# Fitting a minibinder around a target tryptophan

A tryptophan sits in a loop of a DUF3102 domain-containing protein from Novosphingobium, and a 73-residue minibinder gathers side chains around it. Elsewhere, the site mixes acidic residues with methionines and polar groups. Every statement about binding here rests on computed structures and outcomes, not on experiments.

Target sequence: MNHEQRTKISNQLDPEWAARVVRTIGQIEADFYHAANHLSERLMTEGALAIEKLVKSPWAMVENEWTPQVLCPEWKMLRGVGTGDMWLEVSEISADEEDNEHTWIAAATRAGPTQLCVELMFRRGLQDAAEQIISDEKAIAALIKQGFMRDEASMALYIPIIIPAEKLAQGFEQNDLTPVAEPFSKAMAQAIIAKPALDKLLEQVRAGAKRA

Starting binder: MIREVDVEEVSFGERMKLRKVLRKNGIDYKVEKVFAYKENPSSPESYAFLVKYGGKWFLAAKIGGKYHLFELN

Co-folded model of the target and the binder:
């Protein structure tokens, strides 16, 4: 399938849908703004609190709290300046993420092409080695067994965070997001349990980066 | 046209998108400075994050509707 697919998609315009969109464009844009900013920030805050309660020494959350980041001492940088060589992070994976305008609300509820997740991250100097090693199925077999998924486009390893849309809606209606924040801590806990396999992966990545 | 602003003046959604560009490139450091700018006089304001990482300067910015990372060294 090639550029002809784009033309075919653009020619399938439902007149009643189009008229509805035109008549309601102001509300659509206002709702998107609130979802992208207020609702998503509220959700991130509650997810971060749930992860914070989970994380115990020797694990720590990184003070740069744009999104929840978690690592242990063994994953800290061996040399140089930075937070760590490897860490776990609440992030999103998109099948078609270039130029996409999506919210954490959509990512958490799987309403679009993005997936909220706990993602395994590497510092800049290790990324090429990590991608090469993660592309080898044998190298990550233990992680897959422990619930990690691999995004085939980016070679990112992640554990999904999924919140049913009706439950998230009820959380906002009741002004209590505590019940819907559990998937954040559940995914992070699952990743933390995989530490022995993650340690072995980091050894390989560090060794691979030195040879490069 | 370019002015320095506080990071809190950038909406959550925009902060997350700019952060995503940095994070995808393994830059996990705090933002040093934030700029607001217009690509031309009639454009809405866009924002850029300046980060120092590994002895180098990086700029994450929305240019022409897309998010880019520039190494400024």
């Amino acid at each position: 399938m090639n550029h002809e697919q784009r033309t075919k998609i653009s020619n399938q315009l439902d007149p009643e849908w189009a008229a509805r969109v035109v008549r309601t464009i102001g509300q659509i844009e206002a709702d998107f703004y609130h979802a992208a900013n207020h609702l998503s920030e509220r959700l991130m805050t509650e997810g971060a609190l749930a992860i914070e309660k989970l994380v115990k020494s020797p694990w720590a959350m990184v003070e740069n709290e744009w999104t929840p980041q978690v690592l242990c001492p063994e994953w800290k940088m061996l040399r140089g300046v930075g937070t760590g060589d490897m860490w776990l992070e609440v992030s999103e994976i998109s099948a078609d993420e270039e130029d996409n305008e999506h919210t954490w609300i959509a990512a958490a509820t799987r309403a679009g092409p993005t997936q909220l997740c706990v993602e395994l991250m590497f510092r800049r100097g290790l990324q090429d080695a990590a991608e090469q090693i993660i592309s080898d199925e044998k190298a990550i077999a233990a992680l897959i067994k422990q619930g990690f998924m691999r995004d085939e486009a980016s070679m990112a390893l992640y554990i999904p965070i999924i919140i049913p849309a009706e439950k998230l809606a009820q959380g906002f209606e009741q002004n209590d997001l505590t019940p819907v924040a559990e998937p954040f801590s559940k995914a992070m806990a699952q990743a933390i349990i995989a530490k022995p396999a993650l340690d072995k992966l980091l050894e390989q990545v560090r060794a691979g980066a030195k040879r490069a | 046209m370019i002015r320095e602003v506080d990071v809190e003046e950038v909406s959550f959604g925009e902060r997350m998108k700019l952060r995503k560009v940095l994070r995808k490139n393994g830059i996990d450091y705090k933002v040093e400075k934030v700029f607001a700018y217009k690509e031309n006089p009639s454009s809405p304001e866009s924002y850029a994050f300046l980060v120092k990482y590994g002895g180098k300067w990086f700029l994450a910015a929305k240019i022409g509707g897309k998010y880019h990372l520039f190494e400024l060294n």

Each round mutates the best design so far and is compared with it.

## Round 1: phenylalanine 12 to threonine

With threonine at position 12, the binder is expected to bind far less tightly. Phe12, in the binder's first helix, rests against target Asn37, Ser40, Glu41 and Met44, and its backbone hydrogen-bonds to Asn37. The mutant cannot be placed reliably, but threonine is probably too small to cover this helical patch. Phe12 stays.

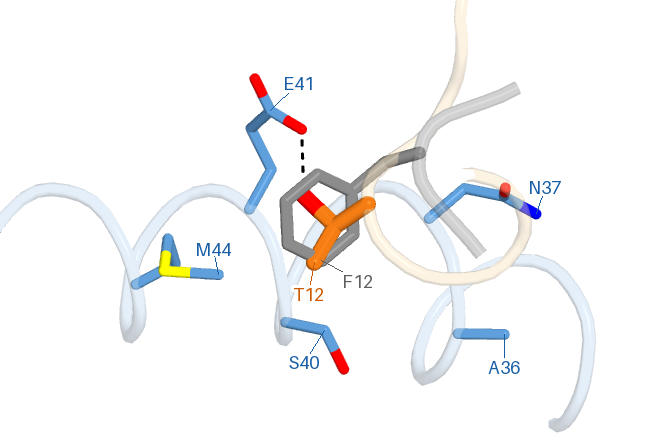
Phenylalanine 12 (gray) to threonine (orange), with target residues including Asn37 and Met44 in blue. These views use one predicted model apiece and draw its polar contacts as dashes; the text goes by what most predictions agree on, which may be fewer bonds.

## Round 2: phenylalanine 12 to arginine

For arginine at the same position, the prediction is a loss of affinity. Again, no trustworthy pose emerges. Arginine's long chain may replace more of the ring's packing than threonine can, but neither matches phenylalanine, which is kept.

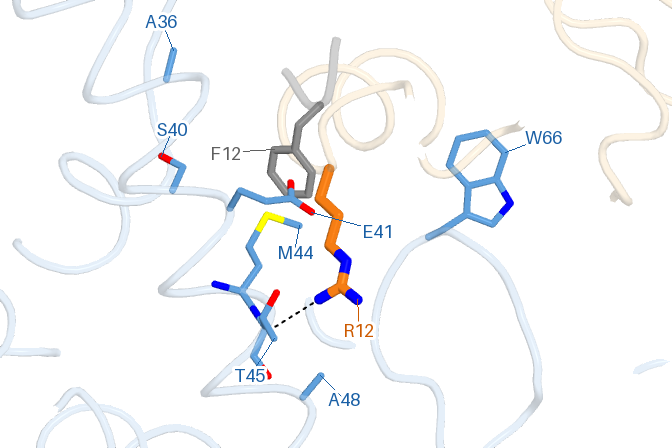
Phenylalanine 12 to arginine, with target Glu41, Met44 and Trp66.

## Round 3: lysine 24 to tyrosine

The tyrosine 24 mutant is predicted to be strongly affinity-reducing. Lys24, late in the binder's helix, hydrogen-bonds through its backbone to target Gln127. Tyrosine could make that bond too, and its pose is uncertain, so the contacts leave the loss unexplained. Lysine remains.

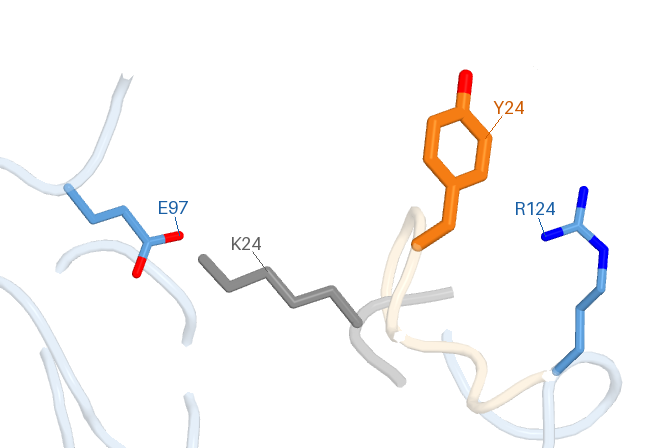
Lysine 24 to tyrosine, laid onto the earlier pose, with target Glu97 and Arg124.

## Round 4: asparagine 25 to aspartate

With aspartate at position 25, binding is expected to be about as tight. At the helix's end, the binder's backbone bond to target Arg124 fades to a glancing contact, and binder Arg23 loses its salt bridge to target Glu89. Added contact between binder Asp28 and target Thr83 may compensate. The mutation is set aside.

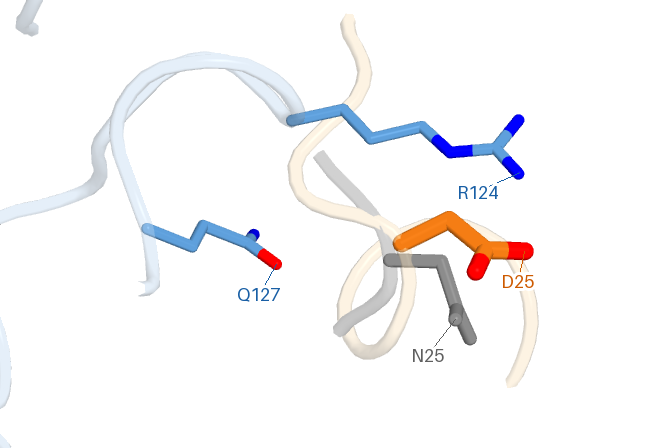
Asparagine 25 to aspartate, with target Arg124 and Gln127.

## Round 5: aspartate 28 to asparagine

Asparagine at position 28 brings a predicted gain of affinity. This binder loop residue still hydrogen-bonds to target Thr83 and leans on Trp87, and now bonds to Gln69 too. Unlike aspartate, asparagine's side chain can donate hydrogen bonds, which may suit these neighbors. Binder Lys24 also gains a salt bridge to target Glu119. Asn28 is carried forward.

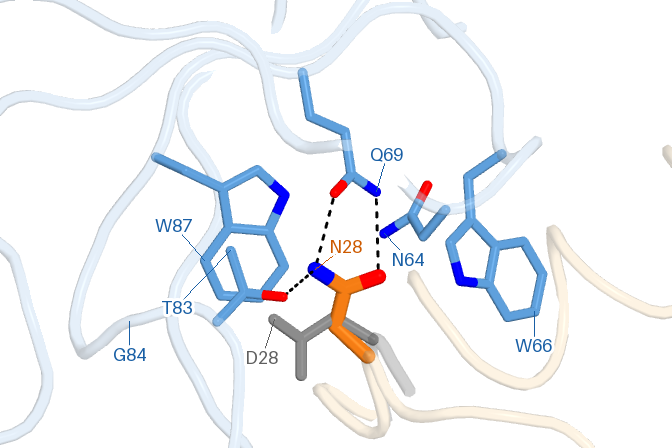
Aspartate 28 to asparagine, with target Gln69, Thr83 and Trp87.

## Round 6: phenylalanine 58 to tyrosine

The tyrosine 58 mutant is computed to be roughly affinity-neutral. From the binder's third strand, either ring lies against target Arg124. Tyrosine adds a hydrogen bond to it, which perhaps only replaces bonds to water. Phe58 stays.

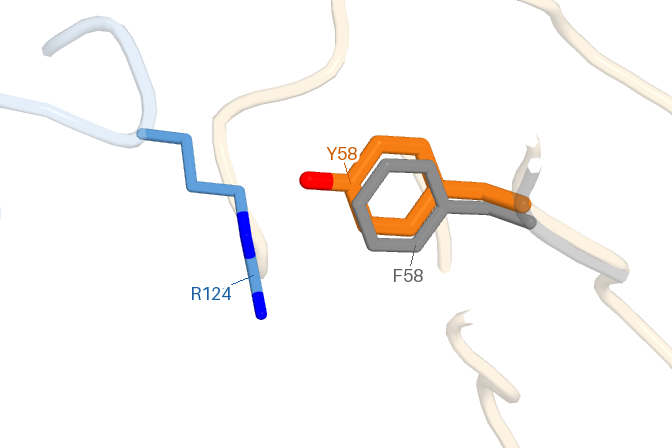
Phenylalanine 58 to tyrosine, with target Arg124.

## Round 7: serine 11 to proline

With proline at position 11, the binder is expected to bind more tightly. Ser11, just before the binder's helix, hydrogen-bonds to target Asn37, whereas proline only brushes Asn37 and Tyr33. However, binder Phe12 now reaches target Trp104, and binder Gly13 bonds backbone to backbone with target Ala36. Proline's rigidity may help seat the start of the helix. It joins the best design so far.

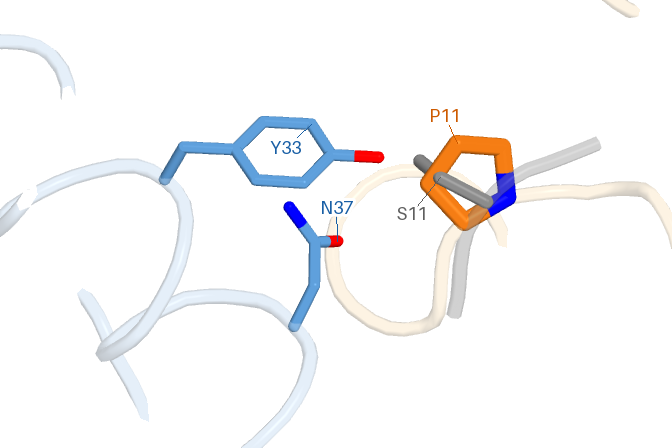
Serine 11 to proline, with target Tyr33 and Asn37.

## Round 8: glycine 54 to glutamate

For glutamate at position 54, the prediction is little change in affinity. In this binder loop, glycine grazes target Val81, while glutamate grazes Met77 and Arg123 without forming a salt bridge. The position seems peripheral, and glycine is retained.

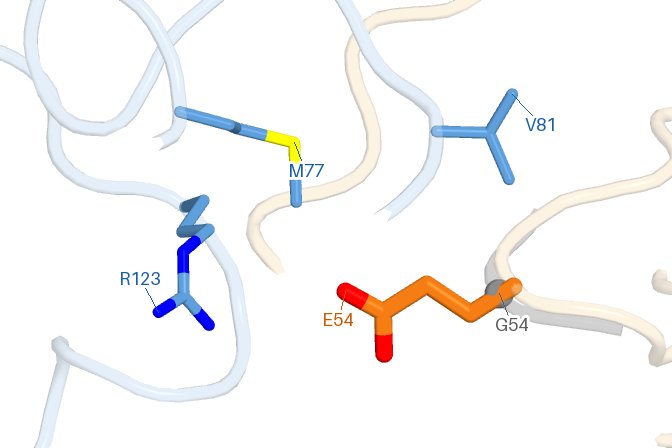
Glycine 54 to glutamate, with target Met77, Val81 and Arg123.

## Round 9: tyrosine 29 to glutamine

The glutamine 29 mutant is predicted to be affinity-enhancing. This binder loop residue shifts its packing from target Gly82 to Thr83. A slimmer side chain may fit the target's loop more easily, though so small a contact change explains little. Gln29 is adopted.

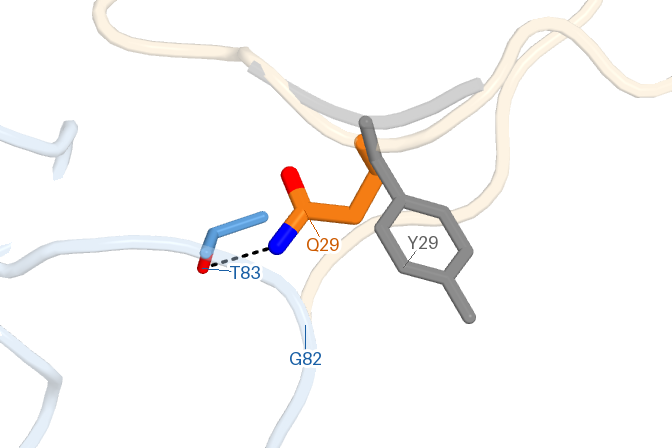
Tyrosine 29 to glutamine, with target Gly82 and Thr83.

## Round 10: tyrosine 53 to leucine

With leucine at position 53, much weaker binding is expected. Tyr53, on the binder's second strand, presses against target Arg124 and hydrogen-bonds to the backbone of Gly125. Leucine holds no lasting contact, and the binder shifts. Tyrosine's reach and hydroxyl probably brace this side of the interface, and it stays.

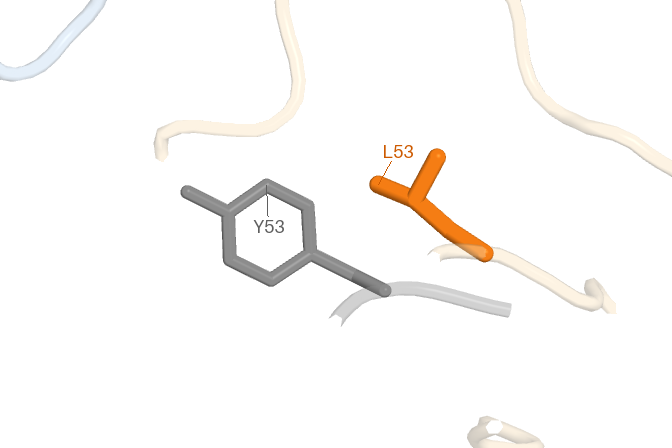
Tyrosine 53 to leucine, with the old binder laid onto the new pose.

## Round 11: lysine 17 to glutamine

Glutamine at position 17 brings a large predicted loss of affinity. Lys17, in the binder's helix, only skims target Glu101, while glutamine touches it and forms a hydrogen bond. Yet the pose moves, leaving binder Glu14 near the like-charged Glu101. Lysine's positive charge may matter more here than a neutral hydrogen bond. The mutation is dropped.

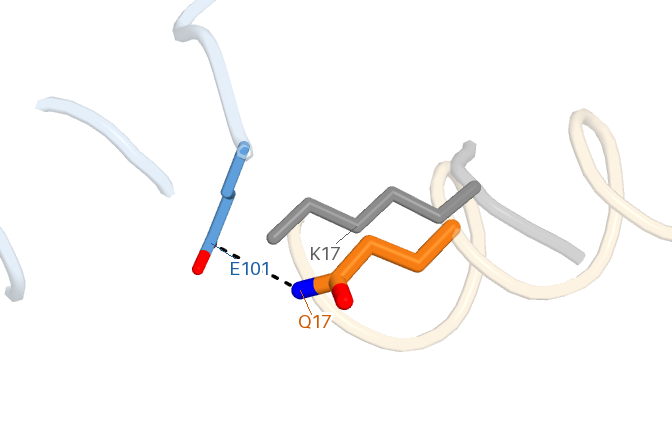
Lysine 17 to glutamine, with target Glu101.

## Round 12: valine 31 to serine

The serine 31 mutant is computed to be strongly affinity-reducing. Val31, in a binder loop, nestles against target Trp66. Serine loses that contact, as does binder Phe49, suggesting that a small polar group cannot sustain the hydrophobic cluster around the tryptophan. Valine is kept.

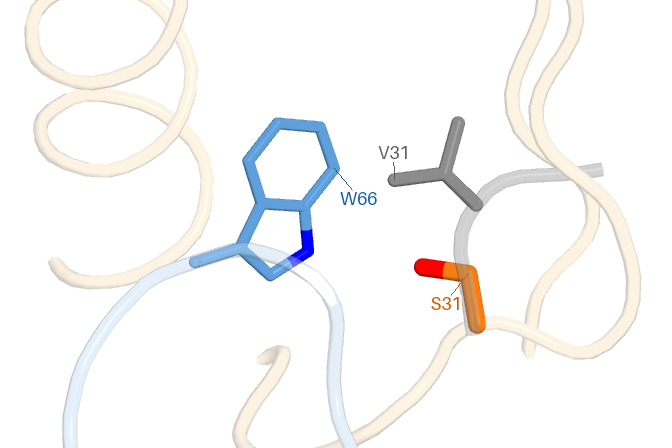
Valine 31 to serine, with target Trp66.

## Round 13: glycine 26 to tryptophan

With tryptophan at position 26, the binder is expected to bind far less tightly. Gly26, just past the binder's helix, shares a backbone hydrogen bond with target Arg124. Tryptophan lies against Arg124 and Gln127, but that bond disappears, along with backbone bonds from binder Lys24 and Asn25. The turn probably needs glycine's small size or flexibility. Gly26 remains.

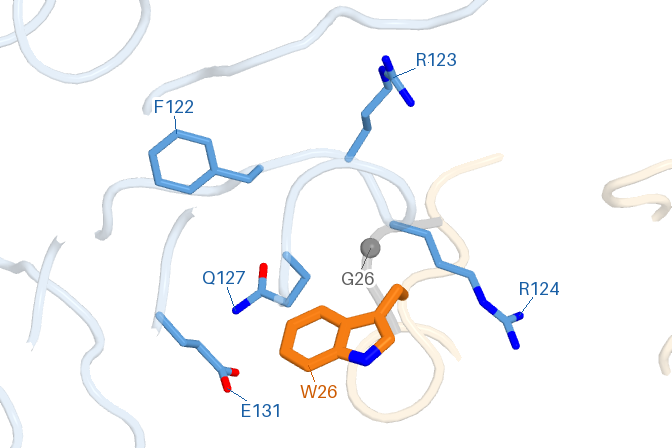
Glycine 26 to tryptophan, with target Arg124 and Gln127.

## Round 14: leucine 18 to alanine and glutamine 29 to alanine

For alanine at both 18 and 29, the prediction is a gain of affinity. In the binder's helix, Leu18 has no consistent target contact, whereas Ala18 touches target Trp66. In the loop, position 29 trades packing against target Thr83 for a backbone hydrogen bond to Trp66. Smaller side chains may let the binder settle around the tryptophan, though neither mutation can be credited alone. Both are carried forward.

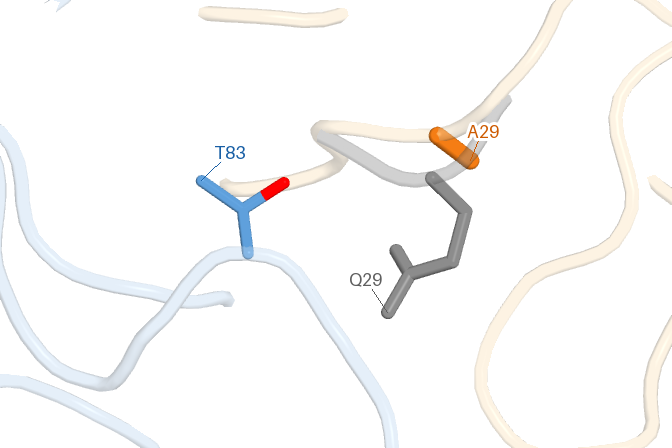
Glutamine 29 to alanine, with target Thr83.

## Round 15: arginine 23 to leucine

The leucine 23 mutant is predicted to be affinity-reducing. Arg23, in the binder's helix, contacts target Ser91 and Met121 and forms a salt bridge with Glu119. Leucine keeps the Met121 contact and a backbone bond to Gln127, but loses the bridge and sits against target Glu89. This acidic sheet probably prefers a positive charge. Arginine stays.

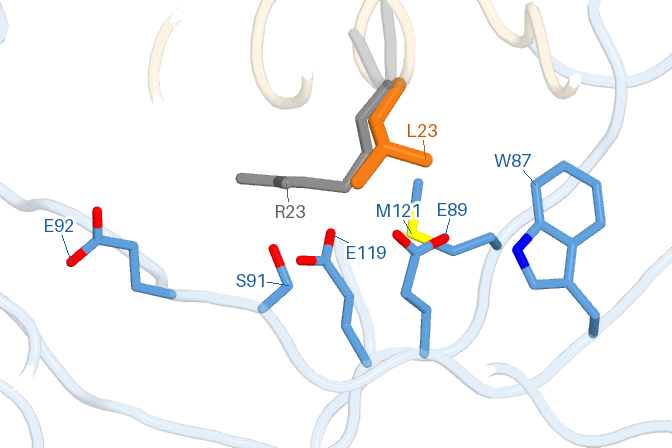
Arginine 23 to leucine, with target Glu89, Glu119 and Met121.

## The resulting design

The best design overall comes from round 14. It combines serine 11 to proline, leucine 18 to alanine, aspartate 28 to asparagine and tyrosine 29 to alanine. Its predicted binding is far better than the starting binder's, and its interface is modelled with confidence.

Final binder: MIREVDVEEVPFGERMKARKVLRKNGINAKVEKVFAYKENPSSPESYAFLVKYGGKWFLAAKIGGKYHLFELN

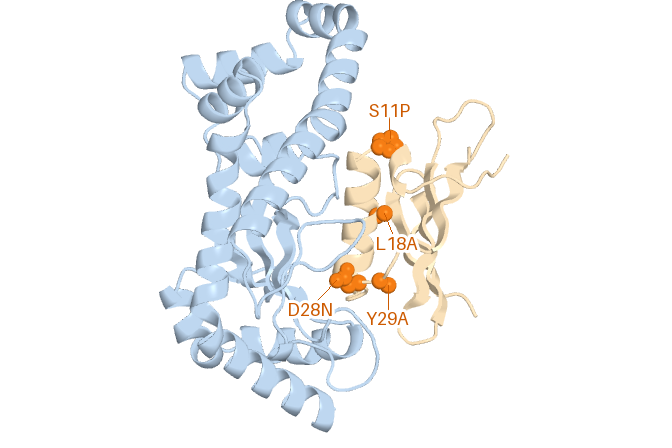
The final complex, with the target pale blue, the binder pale orange and side chains that differ from the start as orange spheres.

## What this target wants

The predictions favor nonpolar packing in two places: binder Phe12 against the target's Asn37 to Met44 patch, and a cluster including binder Val31 and Phe49 around target Trp66, where the alanine pair at 18 and 29 also fits.

They favor positive side chains along the binder's helix, with Lys17 facing target Glu101, Arg23 facing target Glu119, and lysine over tyrosine at 24. They also prefer a rigid proline at binder position 11, a neutral amide at 28 for target Gln69 and Thr83, and both Gly26 and Tyr53 against target Arg124.

The changes to avoid, by these predictions, are removing the binder's rings at 12 or 53, neutralizing those helix charges, putting a small polar residue at 31 and crowding the turn at 26.